Engineer: A phenylalanine sits on a strand of the target, beside a helical surface rich in valine and leucine. That is our site on a bacterial RelE family toxin, the toxin component of a toxin-antitoxin system.

The target sequence is: MVNDKWKIEFYKTANDKSSVDEFVDKLDVKVQNKIVEVLGLLTEFGIKLGMPHSKKVTGTPLWELRILGSDNIRIFYITQTGKTFIILHAFQKKKQKTDKKEIKIALDRLLDLKSRNQN

The starting minibinder, 67 residues long, is: HESEGERVVKAAIEAGASFDDVMNLAKEYLAKMKYGSDDFKKLLDQAWHFSFASGLTKLSAFFKVMI

Analyst: Every structure and binding outcome here comes from computational prediction, and none is measured. Each design is compared with the parent sequence, meaning the best one up to that point.

Engineer: What happens with asparagine in place of His49, in the binder's third helix?

Analyst: It ranks about the same. His49 has no consistent partner on the target, and asparagine only grazes target Val29 and Asn33. A backbone hydrogen bond from binder Leu30 to target Lys5 also disappears, with no evident net cost. The parent sequence keeps histidine.

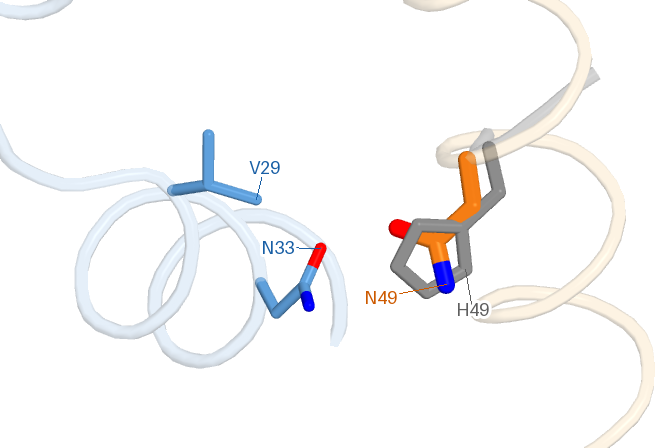
Asparagine (orange) in place of binder His49 (gray), with target Val29 and Asn33 in blue. In every panel, a dashed line is a polar contact in that particular model; some don't hold up in repeat predictions, and the text doesn't count them.

Engineer: And tyrosine in place of Leu44, in the same helix?

Analyst: That is a predicted loss. Leu44 rests against target Val36, a match between two aliphatic side chains. The tyrosine design has no reliable placement on the target, so I can only infer that a larger ring with a polar tip fits this spot poorly. Leucine stays.

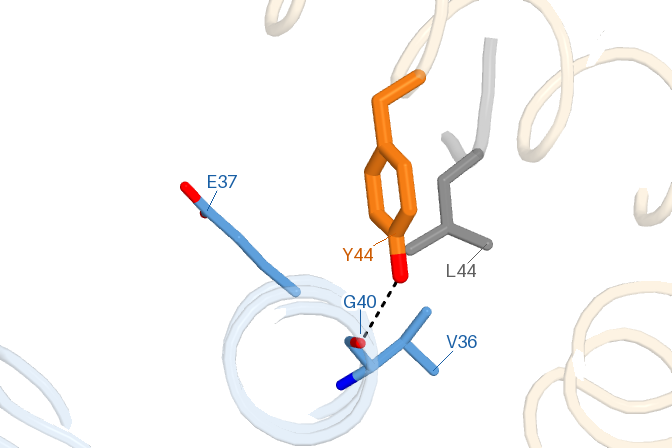
Tyrosine in place of binder Leu44, with target Val36, Glu37 and Gly40.

Engineer: How about phenylalanine in place of Trp48, one turn along?

Analyst: It comes out behind in the prediction. Trp48 covers target Val36 and forms a hydrogen bond with target Asn33. Phenylalanine is still aromatic, but it is smaller and has no ring nitrogen to donate a hydrogen bond. Either difference could matter, and the variant's pose is too uncertain to separate them. Tryptophan is retained.

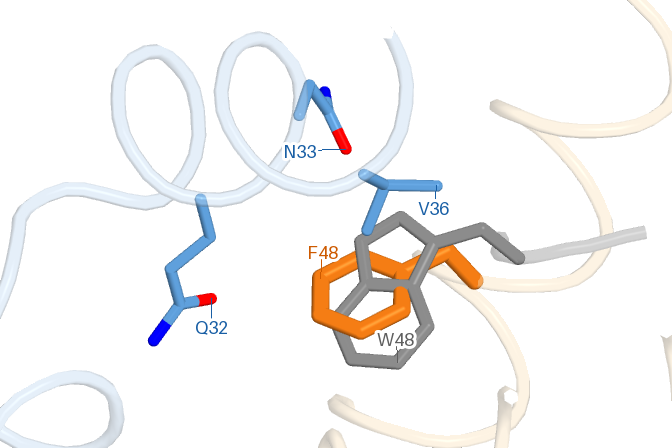
Phenylalanine in place of binder Trp48, with target Gln32, Asn33 and Val36.

Engineer: In the fourth helix, what does glutamate in place of Phe63 do?

Analyst: It is expected to reduce affinity. Phe63 lies on a hydrophobic patch formed by target Ile8, Val36 and Leu39, spanning a strand and a helix. No dependable pose emerges with glutamate. Burying a carboxylate there would probably strip away its water without offering a compensating partner, and the substitution is dropped.

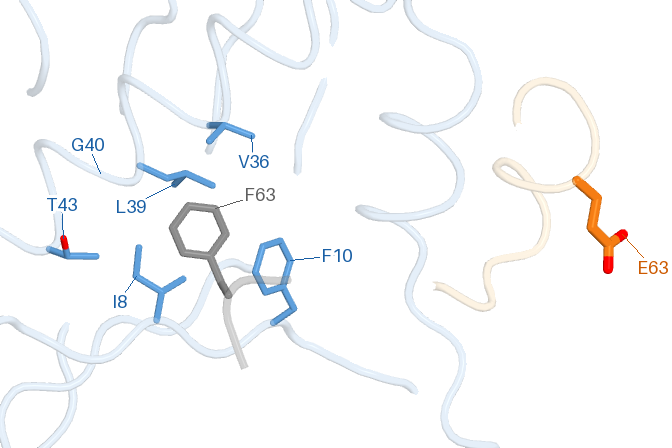
Glutamate in place of binder Phe63, laid onto the parent's pose, with target Ile8, Phe10, Val36 and Leu39.

Engineer: What about proline in place of Tyr35, in the loop before the third helix?

Analyst: Predicted affinity rises, and proline enters the parent sequence. It touches target Glu44 and Phe45, just as tyrosine does. Elsewhere, binder Phe63 picks up target Thr43, while binder Leu30 and Phe40 lose their contacts with target Lys5. These shifts don't clearly explain the gain. Proline restricts the backbone, so it may hold the loop in a suitable shape.

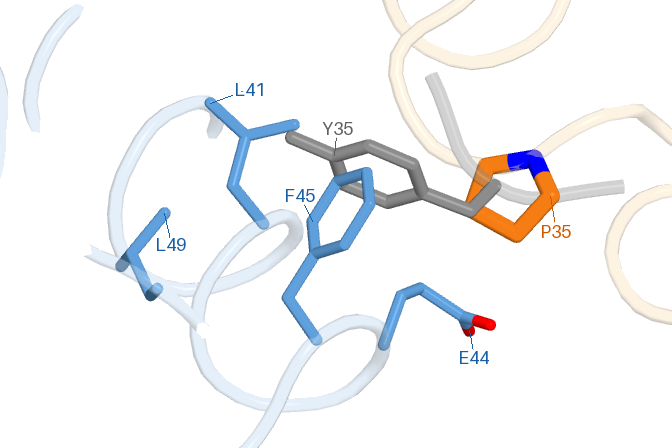
Proline in place of binder Tyr35, with target Leu41, Glu44, Phe45 and Leu49.

Engineer: And next door, tryptophan in place of Gly36?

Analyst: That design ranks far worse, so glycine remains. Gly36 only brushes target Leu41, and the tryptophan version cannot be placed with confidence. There may be no room for so large a side chain, or the loop may need backbone angles that glycine adopts most easily.

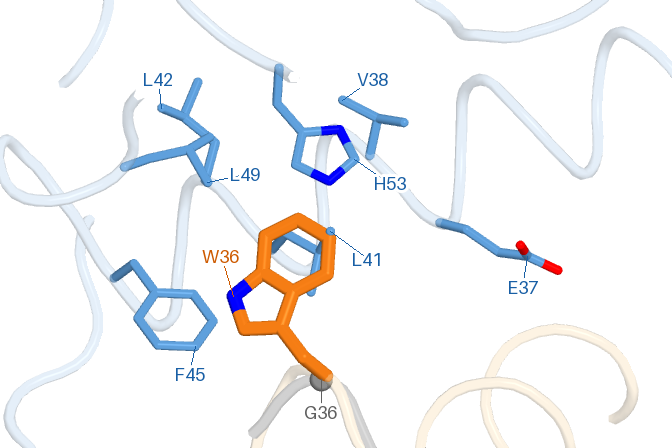
Tryptophan in place of binder Gly36, laid onto the parent's pose, with target residues including Glu37, Leu41 and Phe45.

Engineer: At the binder's C-terminus, how does glutamine in place of Ile67 fare?

Analyst: It gives a large predicted gain and is carried forward. Isoleucine leans on target Lys7 and Thr43. Glutamine lies against target Lys7 and Ile8 and hydrogen bonds to the Ile8 backbone, while binder Phe63 trades target Thr43 for Phe10, the strand phenylalanine. A side-chain amide is a good partner for the exposed backbone of a strand, and it plausibly fastens this end of the binder.

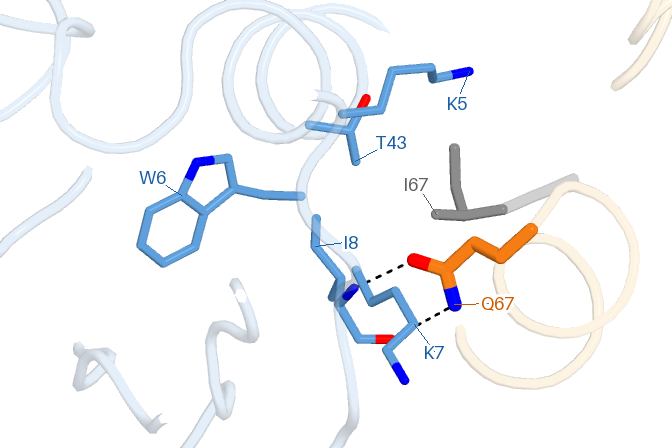
Glutamine in place of binder Ile67, with target Lys7, Ile8 and Thr43.

Engineer: What comes of aspartate in place of Leu44?

Analyst: Predicted affinity falls sharply, and the parent sequence is unchanged. Leucine's contact with target Val36 is nonpolar, whereas aspartate is short and charged and would sit near target Glu37. Lost packing and charge repulsion are both plausible, though there is no trustworthy pose to check them against.

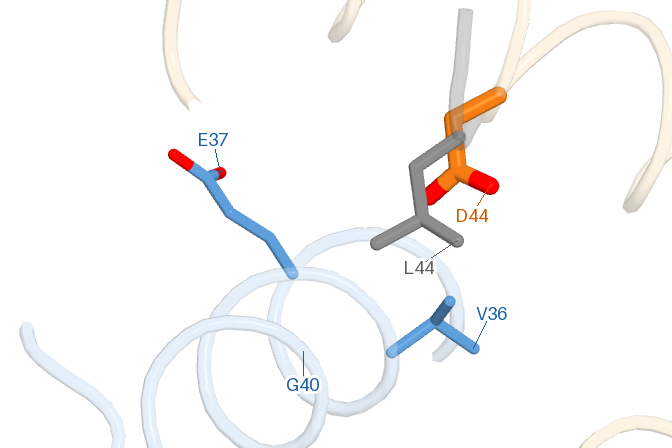
Aspartate in place of binder Leu44, with target Val36, Glu37 and Gly40.

Engineer: And glutamate in place of Leu59, in the fourth helix?

Analyst: It comes out far behind in the prediction. Leu59 nestles among target Phe10, Val24 and Leu39, with a backbone hydrogen bond to target Asp21. The glutamate design finds no convincing arrangement. Its backbone could in principle make the same bond, so the likely trouble is a charge in a hydrophobic pocket. Leucine is kept.

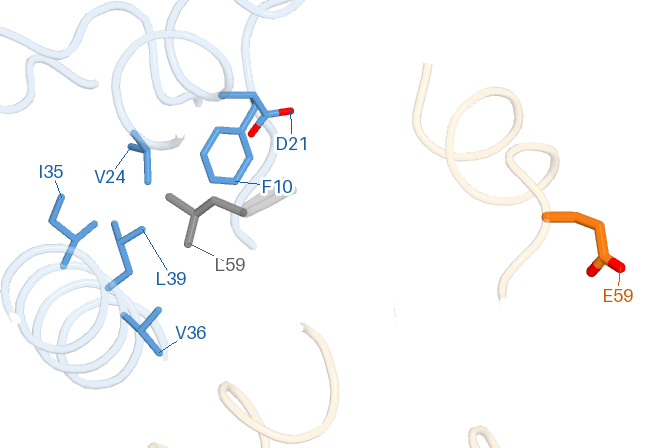
Glutamate in place of binder Leu59, laid onto the parent's pose, with target Phe10, Asp21, Val24 and Leu39.

Engineer: What about methionine in place of Ser60?

Analyst: That is a large predicted loss, so serine stays. Ser60 touches target Phe10 and hydrogen bonds to target Asp21 through both its backbone and its hydroxyl. Methionine has no hydroxyl and needs more room. Its position is unresolved, but I suspect it disrupts this compact polar arrangement at the start of the helix.

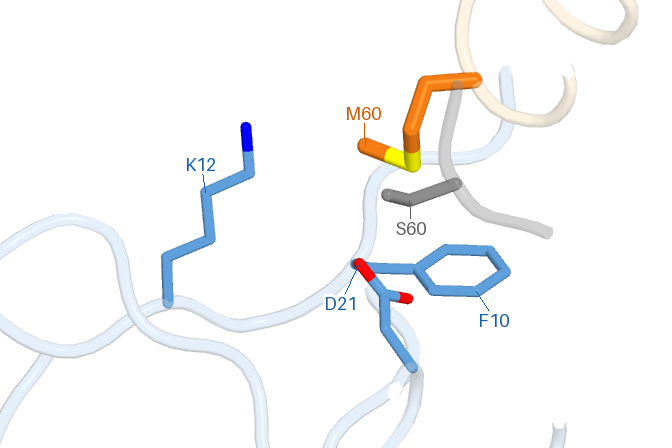
Methionine in place of binder Ser60, with target Phe10, Lys12 and Asp21.

Engineer: How does methionine in place of Gln67 compare?

Analyst: It ranks far worse. Methionine reaches target Lys7, Ile8 and Thr43, but the hydrogen bond to the Ile8 backbone is gone. Binder Phe63 shifts from target Phe10 to Ile8, and binder Trp48 regains a hydrogen bond to target Asn33. Since methionine is close to glutamine in size, the amide looks like the important feature. Glutamine keeps its place.

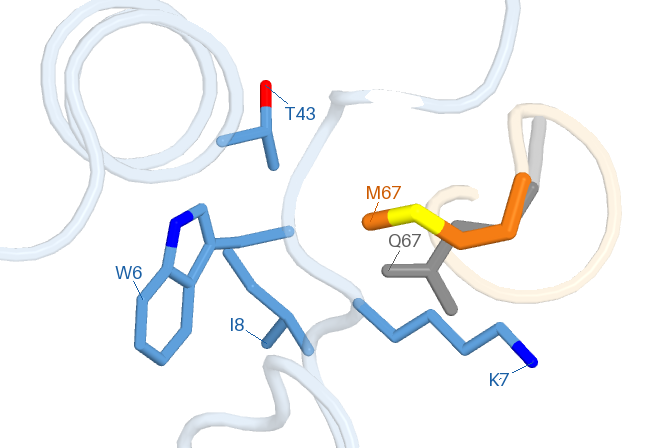
Methionine in place of binder Gln67, with target Trp6, Lys7, Ile8 and Thr43.

Engineer: Back in the third helix, what does alanine in place of Asp45 do?

Analyst: Predicted affinity is essentially unchanged. Asp45 sits against target Glu37, putting two negative charges together. Alanine removes that pairing, and binder Lys41 forms a salt bridge with target Glu37, but alanine itself makes no lasting contact. Relief of repulsion may be offset by lost packing. The parent sequence stands.

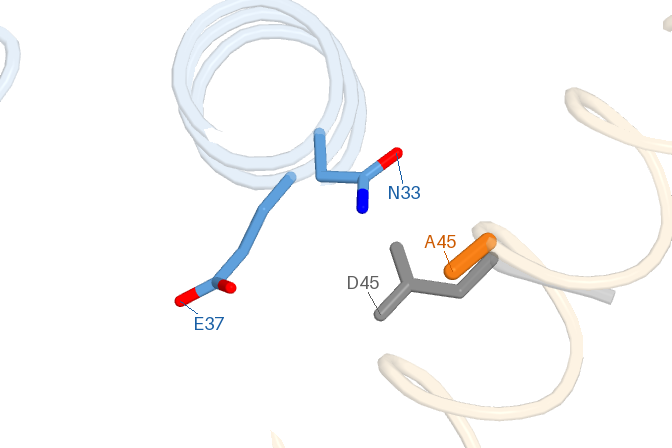
Alanine in place of binder Asp45, with target Asn33 and Glu37.

Engineer: And lysine in place of Leu44?

Analyst: It is expected to reduce affinity greatly and is set aside. A positive charge might seem to suit nearby target Glu37, yet the design has no well-defined pose. With tyrosine, aspartate and lysine all behind leucine, the inference is that target Val36 needs a nonpolar partner of moderate size.

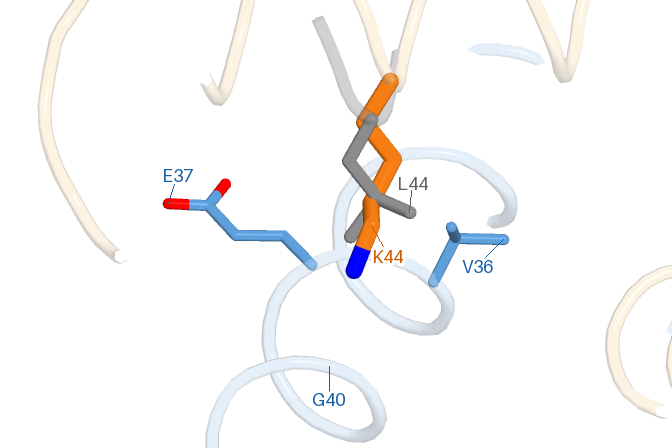
Lysine in place of binder Leu44, with target Val36, Glu37 and Gly40.

Engineer: What happens with valine in place of Gln67?

Analyst: Predicted affinity falls. Valine touches target Lys7 and Thr43, as the original isoleucine does, and its side chain cannot hydrogen bond to target Ile8. Binder Phe63 leaves target Phe10 and gains Ile8, Gly40 and Thr43. All three nonpolar residues at position 67 thus lack both the bond and that Phe63 contact with Phe10, so the two effects may go together. Glutamine remains.

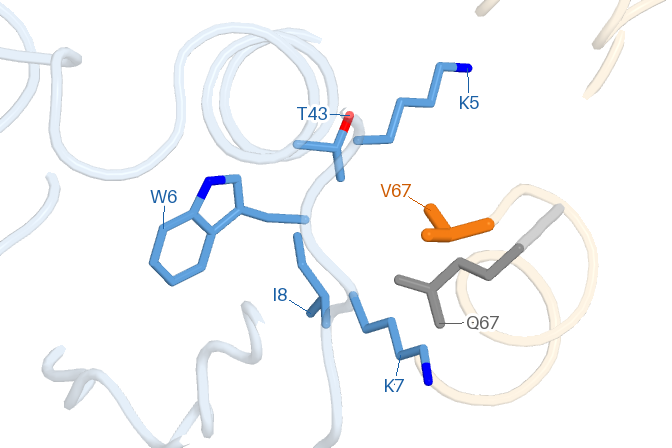
Valine in place of binder Gln67, with target Lys7, Ile8 and Thr43.

Engineer: What about phenylalanine in place of Trp48, now that the parent sequence carries Pro35 and Gln67?

Analyst: It ranks worse here too, and tryptophan stays. Both rings contact target Gln32 and Val36, so the contacts alone don't explain the difference. In this parent, Trp48 shows no hydrogen bond to target Asn33, which makes its broader surface the likelier advantage in both comparisons.

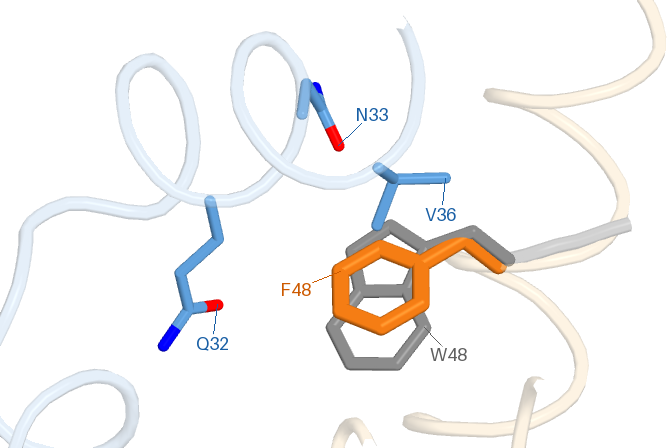
Phenylalanine in place of binder Trp48, with target Gln32, Asn33 and Val36.

Engineer: And valine in place of Asp45?

Analyst: It comes out ahead in the prediction and is adopted. Valine removes the negative charge beside target Glu37 while still touching that residue, and it also reaches target Asn33. Binder Lys41 gains a contact with target Leu41. Since alanine also removes the charge and only draws level, the benefit probably depends on filling the space as well.

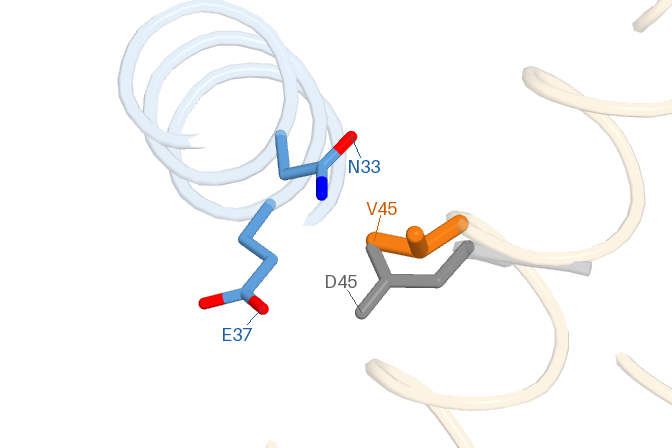
Valine in place of binder Asp45, with target Asn33 and Glu37.

Engineer: Which design is best overall?

Analyst: The one combining proline in place of Tyr35, valine in place of Asp45 and glutamine in place of Ile67. It ranks far better than the start, and its interface is predicted with confidence.

Its sequence is: HESEGERVVKAAIEAGASFDDVMNLAKEYLAKMKPGSDDFKKLLVQAWHFSFASGLTKLSAFFKVMQ

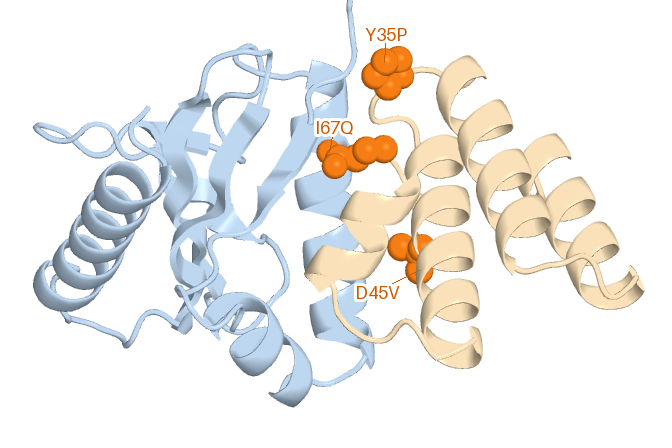
The whole final complex, with the target pale blue, the binder pale orange, and binder Pro35, Val45 and Gln67 as orange spheres.

Engineer: So what does this target want from a binder?

Analyst: The predictions favor a hydrophobic center. Binder Leu59 fits among target Phe10, Val24 and Leu39, while binder Leu44, Trp48 and Phe63 surround target Val36. Position 44 does best with leucine, and position 48 with the larger aromatic ring.

At the edges, they favor specific polar partners: binder Gln67 for the backbone of target Ile8, and a small hydrogen-bonding Ser60 for target Asp21. Binder Lys58 also forms a modelled salt bridge with target Asp25, though no substitution tests it. Beside target Glu37, an uncharged valine at binder position 45 is preferred, and the binder's loop does best with Pro35 followed by Gly36.

The binder changes to avoid, going by the predictions, are charge at position 44, acidic residues at 59 or 63, bulky side chains at 36 or 60, and nonpolar replacements for the amide at 67.